# Side-chain changes in a minibinder for trafficking protein particle complex subunit 2-like protein

The target was trafficking protein particle complex subunit 2-like protein from Sarcoptiformes.

Target sequence: MSVEALVIVNRDNVPLLVKSRRPQSDATTISALFHLHSCLDIICEKQTNRDPFIGLLTQSESHKIYGFCSTTNTKILFMVSPQAIRDNEARLILKTVHNAYVDVTAGHPFYHDSQQIKSTFGFSNRRNIC

Starting binder sequence: SYFEFRLLLKIYEFMRAAGIRVPELYRSMFETLAEMAREVRDPELRRGIFELYFSVFRTLLEIDPERREEYVRAVRRFVREN

Predicted starting complex, target first:
Amino acid sequence: MSVEALVIVNRDNVPLLVKSRRPQSDATTISALFHLHSCLDIICEKQTNRDPFIGLLTQSESHKIYGFCSTTNTKILFMVSPQAIRDNEARLILKTVHNAYVDVTAGHPFYHDSQQIKSTFGFSNRRNIC
Amino acid sequence: SYFEFRLLLKIYEFMRAAGIRVPELYRSMFETLAEMAREVRDPELRRGIFELYFSVFRTLLEIDPERREEYVRAVRRFVREN
């Protein structure tokens, strides 16, 4: 198992996208959800306006979580198997995901109902893709 | 939904342009697209989902040939179910 979850939140930490490889009722997914708040705290502590890639936020025997925070405070969390990718690959992946998100949402954040994802995780968010 | 598909398409396009060869990412897209195809009814959106699904399949065969049989079985299931 390699890519386990992708989470995108806005500046108010409202989830815009939550996608997990396993069902959201799965114990691994629920465990990742409990770690979400601590990961967001780490991003807030480490963010600078010079480098949006925060890097490795946490690591356990079962997964790594990488963080990214744009200048508009859009945050991306990327959870993978510990040996799936290297830090330089994570940097490129998160930049790519952010660029894609910006391109898709350009000019139309009001018309995308990403809030539906939140109802299954205790966030006001929407679950889907990646 | 339409937003989810557009996001997946852009991620795929940018990952290919960036030369990312991490099979795990493309496998995640592969599974997600198969799930979307079962849920979406709009013919135009389904056509786009199918086209991207097969593009991701070809990428997986290129970068992860060791699991070719697994991907072929998945495509056969996908065609049968959709």

All structures and binding outcomes were computed, not measured.

## F3L+E4T+M15R+T32N

In the starting binder, the initial reference, F3 lay against target Y101 and V104. Binder M15 and T32 grazed target T96 and K19, respectively, while E4 had no stable partner. With these changes, the modelled complex seemed more loosely bound. It had no reliable docking arrangement, and no single change could be blamed.

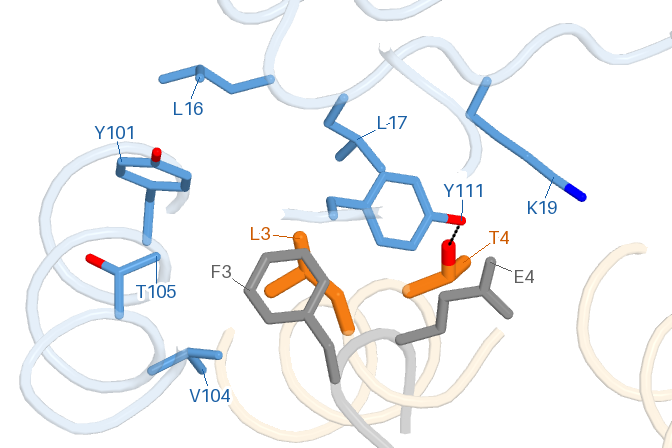
F3L and E4T near target L17, K19, Y101 and V104, with old side chains gray, new ones orange and target residues blue. In every panel, a dashed line is a polar contact in that particular model; the text follows the consensus of the predictions, so the two can differ.

## K10R

Binder K10 touched target A100 and V104 and formed a salt bridge with D103. The prediction for arginine suggested better binding, and it became the reference. R10 kept the nonpolar contacts without the bridge, while binder E4 paired with target K19. These contacts did not clearly explain the gain.

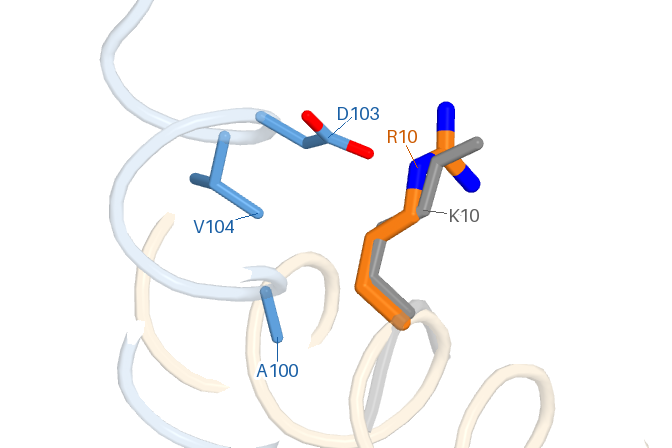
K10R beside target A100, D103 and V104.

## F3E+L7E+T32A+V56I

Binder F3 contacted target Y101, V104, Y111 and D113, and binder L7 met target A100 and Y101. Binder T32 brushed target K19, and V56 had no consistent contact. The computed result was a large loss in affinity. No dependable pose emerged, possibly because the glutamates put charge against a largely nonpolar surface.

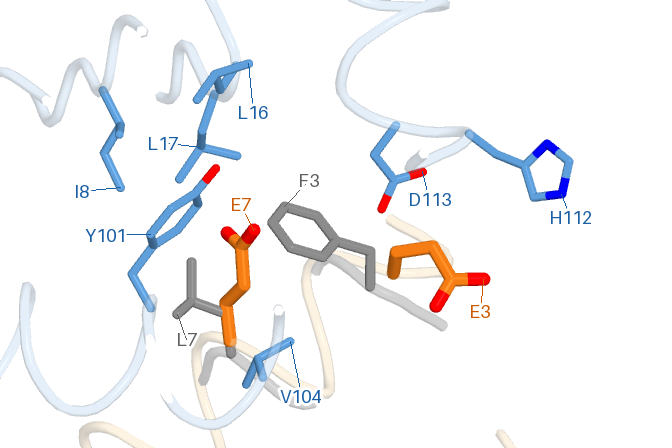
F3E and L7E, laid onto the earlier design's pose, near target L16, L17, Y101 and V104.

## A17R

Binder A17 made no lasting contact with the target. Arginine tightened the predicted hold and was carried forward. R17 found no partner either, and binder F3 lost target Y111, leaving the improvement unexplained.

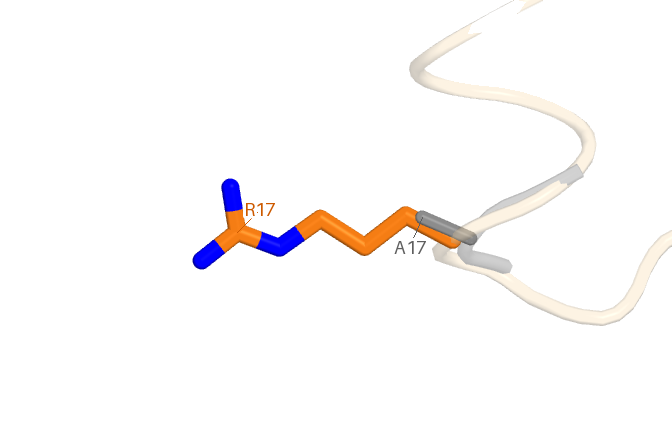
A17R, with no target residue close enough to draw.

## E24F

Binder E24, in the second helix, rested against target S2. The phenylalanine variant performed far better in prediction and became the reference. F24 reached target M1, S2, V3, A84 and I85, although binder V22 lost target E89. The ring probably covered a hydrophobic loop patch poorly suited to a carboxylate.

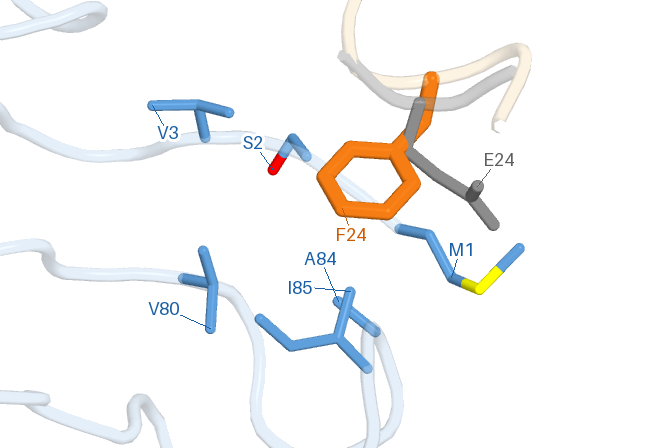
E24F among target M1, S2, V3, A84 and I85.

## R6H+F14H

Binder R6 touched target V104 and hydrogen-bonded to its backbone, while binder F14 lay against target N99, A100 and D103. According to the model, the histidines probably lowered affinity, so the reference stood. H14 hydrogen-bonded to target D103, but H6 lacked the backbone bond and binder R10 lost the D103 salt bridge it had by then formed. Those losses may have outweighed the new bond.

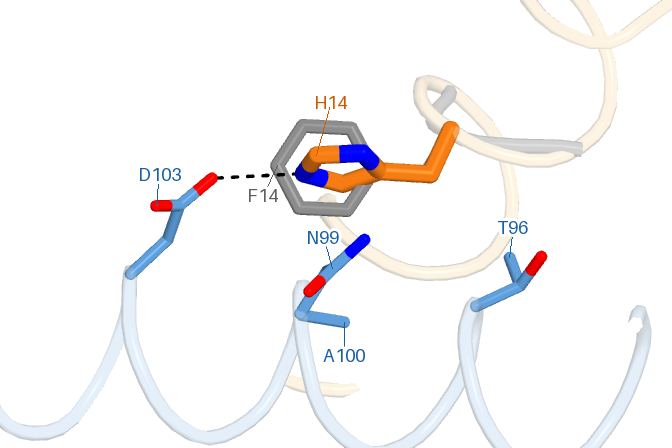
F14H beside target T96, N99, A100 and D103.

## M15P

Binder M15, in the first helix, only skimmed target T96. With proline, the predicted complex seemed much more loosely bound. No credible pose remained. Proline lacks the amide hydrogen needed for helical bonding and probably distorted this interface helix.

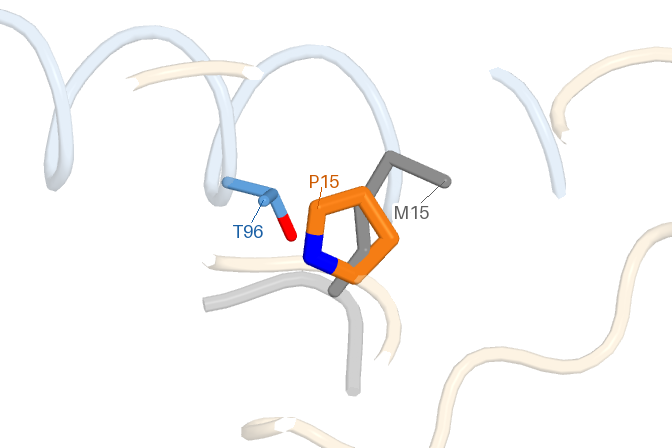
M15P near target T96.

## R27K

Binder R27 made marginal contact with target M1. The calculation for lysine suggested essentially unchanged binding, and the reference was kept. K27 had no regular partner, consistent with a peripheral position.

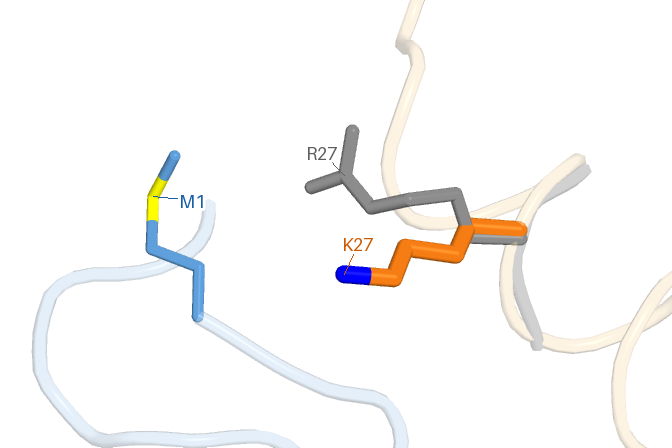
R27K near target M1.

## R10K+V22L

Binder R10 touched target A100 and V104 and bridged to D103, while binder V22, in a loop, grazed target E89. The predicted outcome was a gain in affinity, and both changes were adopted. K10 retained the bridge, and L22 settled against target E89. Since arginine had earlier been preferred at position 10, the longer leucine was the likelier contributor, though it was never tested alone.

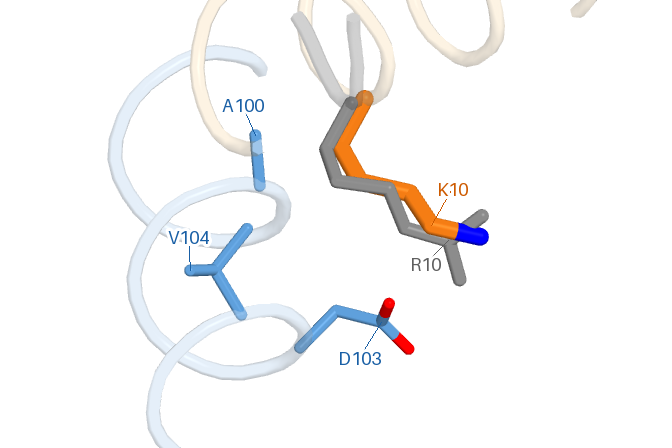
R10K beside target A100, D103 and V104.

## K10R+F14L+A18K+S28D

Binder K10 and F14 both met target A100 and D103, additionally touching V104 and N99, respectively. Binder A18 brushed target L92, and binder S28 touched target V3. The computed hold became tighter, giving a new reference.

R10 kept its contacts, L14 retained target N99 and A100, and K18 grazed target T96 and N99. Binder D28 added a salt bridge to target K19. Elsewhere, binder F3 gained target T105, binder E4 hydrogen-bonded to the target V18 backbone, and binder L7 reached target L17. The new bridge may have helped seat the binder, but its contribution was not isolated here.

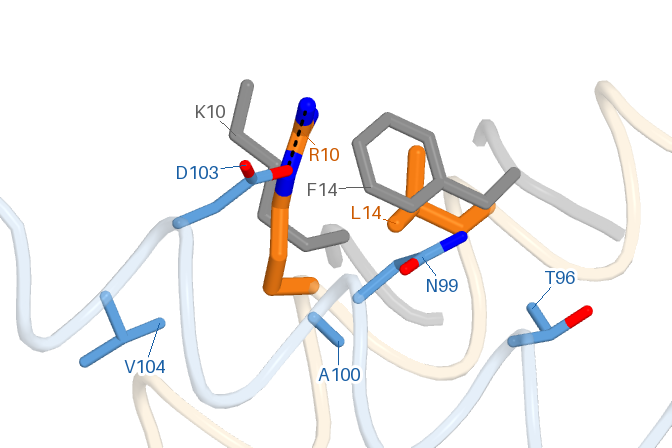
K10R and F14L beside target N99, A100, D103 and V104.

## D28V

Binder D28 touched target V3 and paired with K19. The valine variant fared far worse than the reference in prediction. V28 contacted target V3 and R21 but could form no salt bridge, and the recently gained contacts to target T105, V18 and L17 disappeared. The charge pair had probably helped position the whole binder.

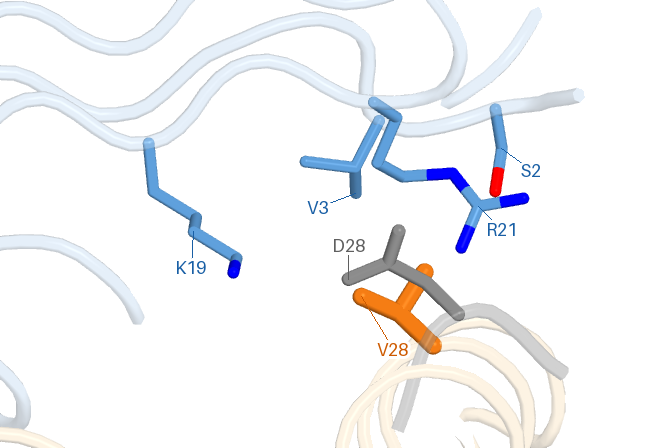
D28V near target V3, K19 and R21.

## R10K+K18E+F24E+T32S

Binder R10 bridged to target D103, and binder K18 skimmed target T96 and N99. Binder F24 covered the loop patch, and binder T32 hydrogen-bonded to target K19. In the model, these changes sharply lowered affinity. K10 kept its bridge and E18 remained marginal, but E24 merely brushed target S2 and S32 lost target K19. Removing the ring probably mattered most, given the earlier effect of E24F alone.

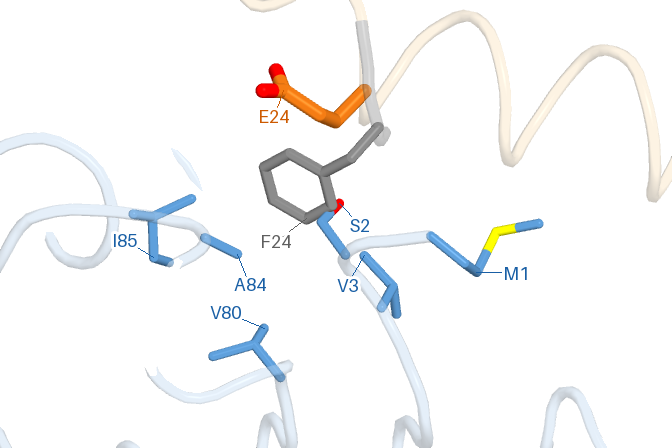
F24E near target M1, S2, V3, A84 and I85.

## L7I+L8I+L14A+T32S

Binder L7 touched target L17, A100 and Y101; binder L8, target L17 and K19; and binder L14, target N99 and A100. Binder T32 hydrogen-bonded to target K19. With these changes, the computed complex seemed far more loosely bound. S32 kept the bond, but I7 shifted to target Y101 and V104, I8 lost its partners, and A14 only grazed target T96. Reduced nonpolar packing was a plausible collective cause.

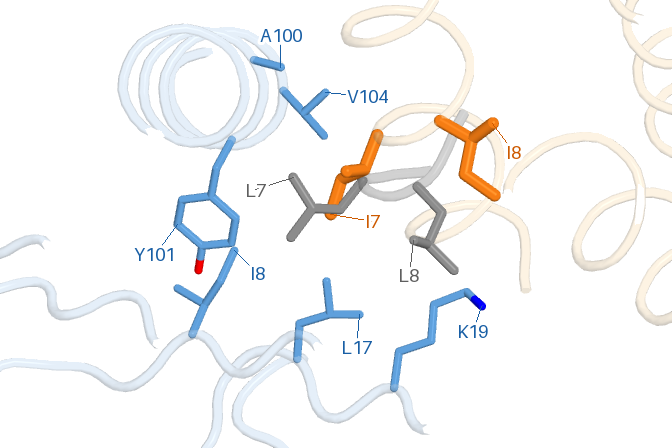
L7I and L8I near target L17, K19, A100 and Y101.

## F3Y+L7I

Binder F3 lay against target L16, Y101, V104 and T105, beside binder L7 on target L17, A100 and Y101. Modelling suggested about the same binding, and the reference stayed. Both new residues met target F110, and I7 also touched target V104. This alternative packing may have compensated, hinting that L7I alone did not explain the preceding loss.

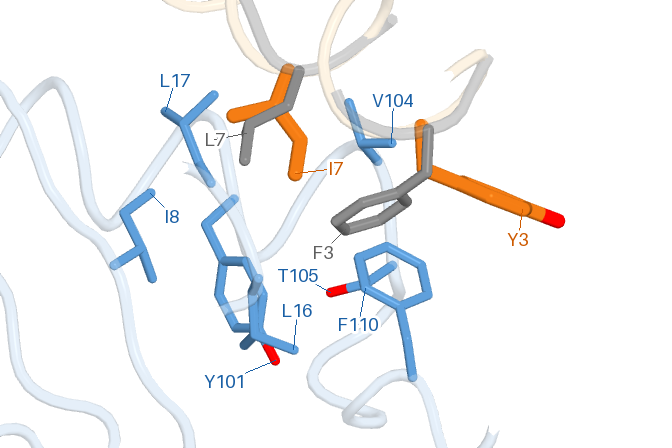
L7I and F3Y near target L17, Y101, V104 and F110.

## D28K

Binder D28 contacted target V3 and carried the salt bridge to K19. Lysine brought a predicted loss in affinity and was not retained. K28 still touched target V3, but the contacts to target T105, V18 and L17 vanished, as with valine. Binder E4 paired with target K19 instead, apparently an inadequate substitute.

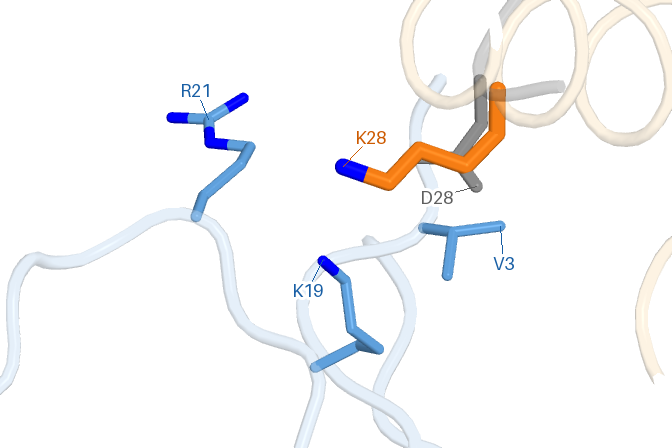
D28K near target V3, K19 and R21.

## F24Y

Binder F24 contacted target M1, S2, V3, A84 and I85. Tyrosine loosened the predicted hold, leaving the reference unchanged. Of those partners Y24 kept only V3, and contacts to target T105, V18 and L17 were also lost. The added hydroxyl probably fitted the hydrophobic patch poorly.

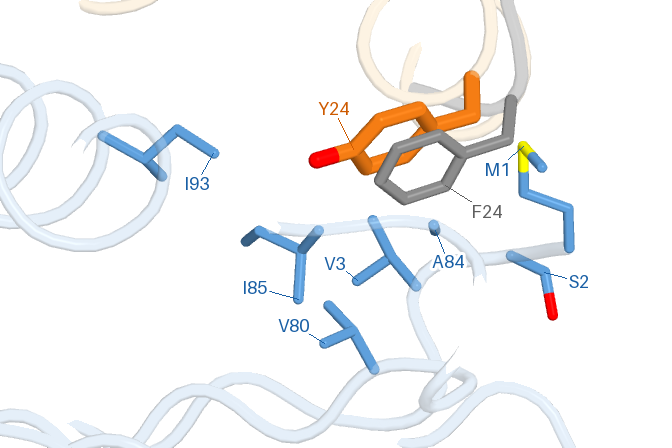
F24Y near target M1, V3, A84 and I85.

## Final design and target preferences

The best design was the K10R+F14L+A18K+S28D variant, which also inherited A17R, V22L and E24F. It had a confidently modelled interface and was predicted to bind far better than the starting binder.

Final binder sequence: SYFEFRLLLRIYELMRRKGIRLPFLYRDMFETLAEMAREVRDPELRRGIFELYFSVFRTLLEIDPERREEYVRAVRRFVREN

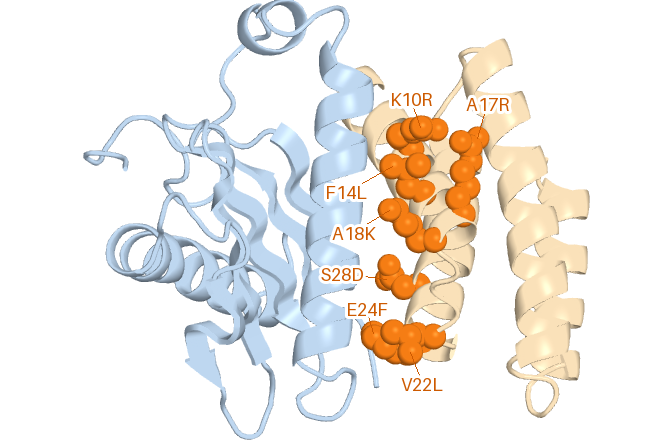
The final complex, with the target pale blue, the binder pale orange and side chains differing from the start as orange spheres.

The predictions most clearly favored phenylalanine at binder position 24, against the target's M1, V3, A84 and I85 patch, and aspartate at position 28, opposite target K19. With less direct evidence, they favored an aromatic residue at position 3 and bulky nonpolar residues at 7, 8 and 14, covering the target helix around A100 and the strand around L17. Arginine or lysine at position 10 complemented target D103. Leucine at 22 and threonine at 32 belonged to the best design, although neither was tested in isolation.

The predictions disfavored glutamate or tyrosine at binder position 24, valine or lysine at 28, and proline within the first helix. Combinations placing acids at 3 and 7 or histidines at 6 and 14 also fared poorly.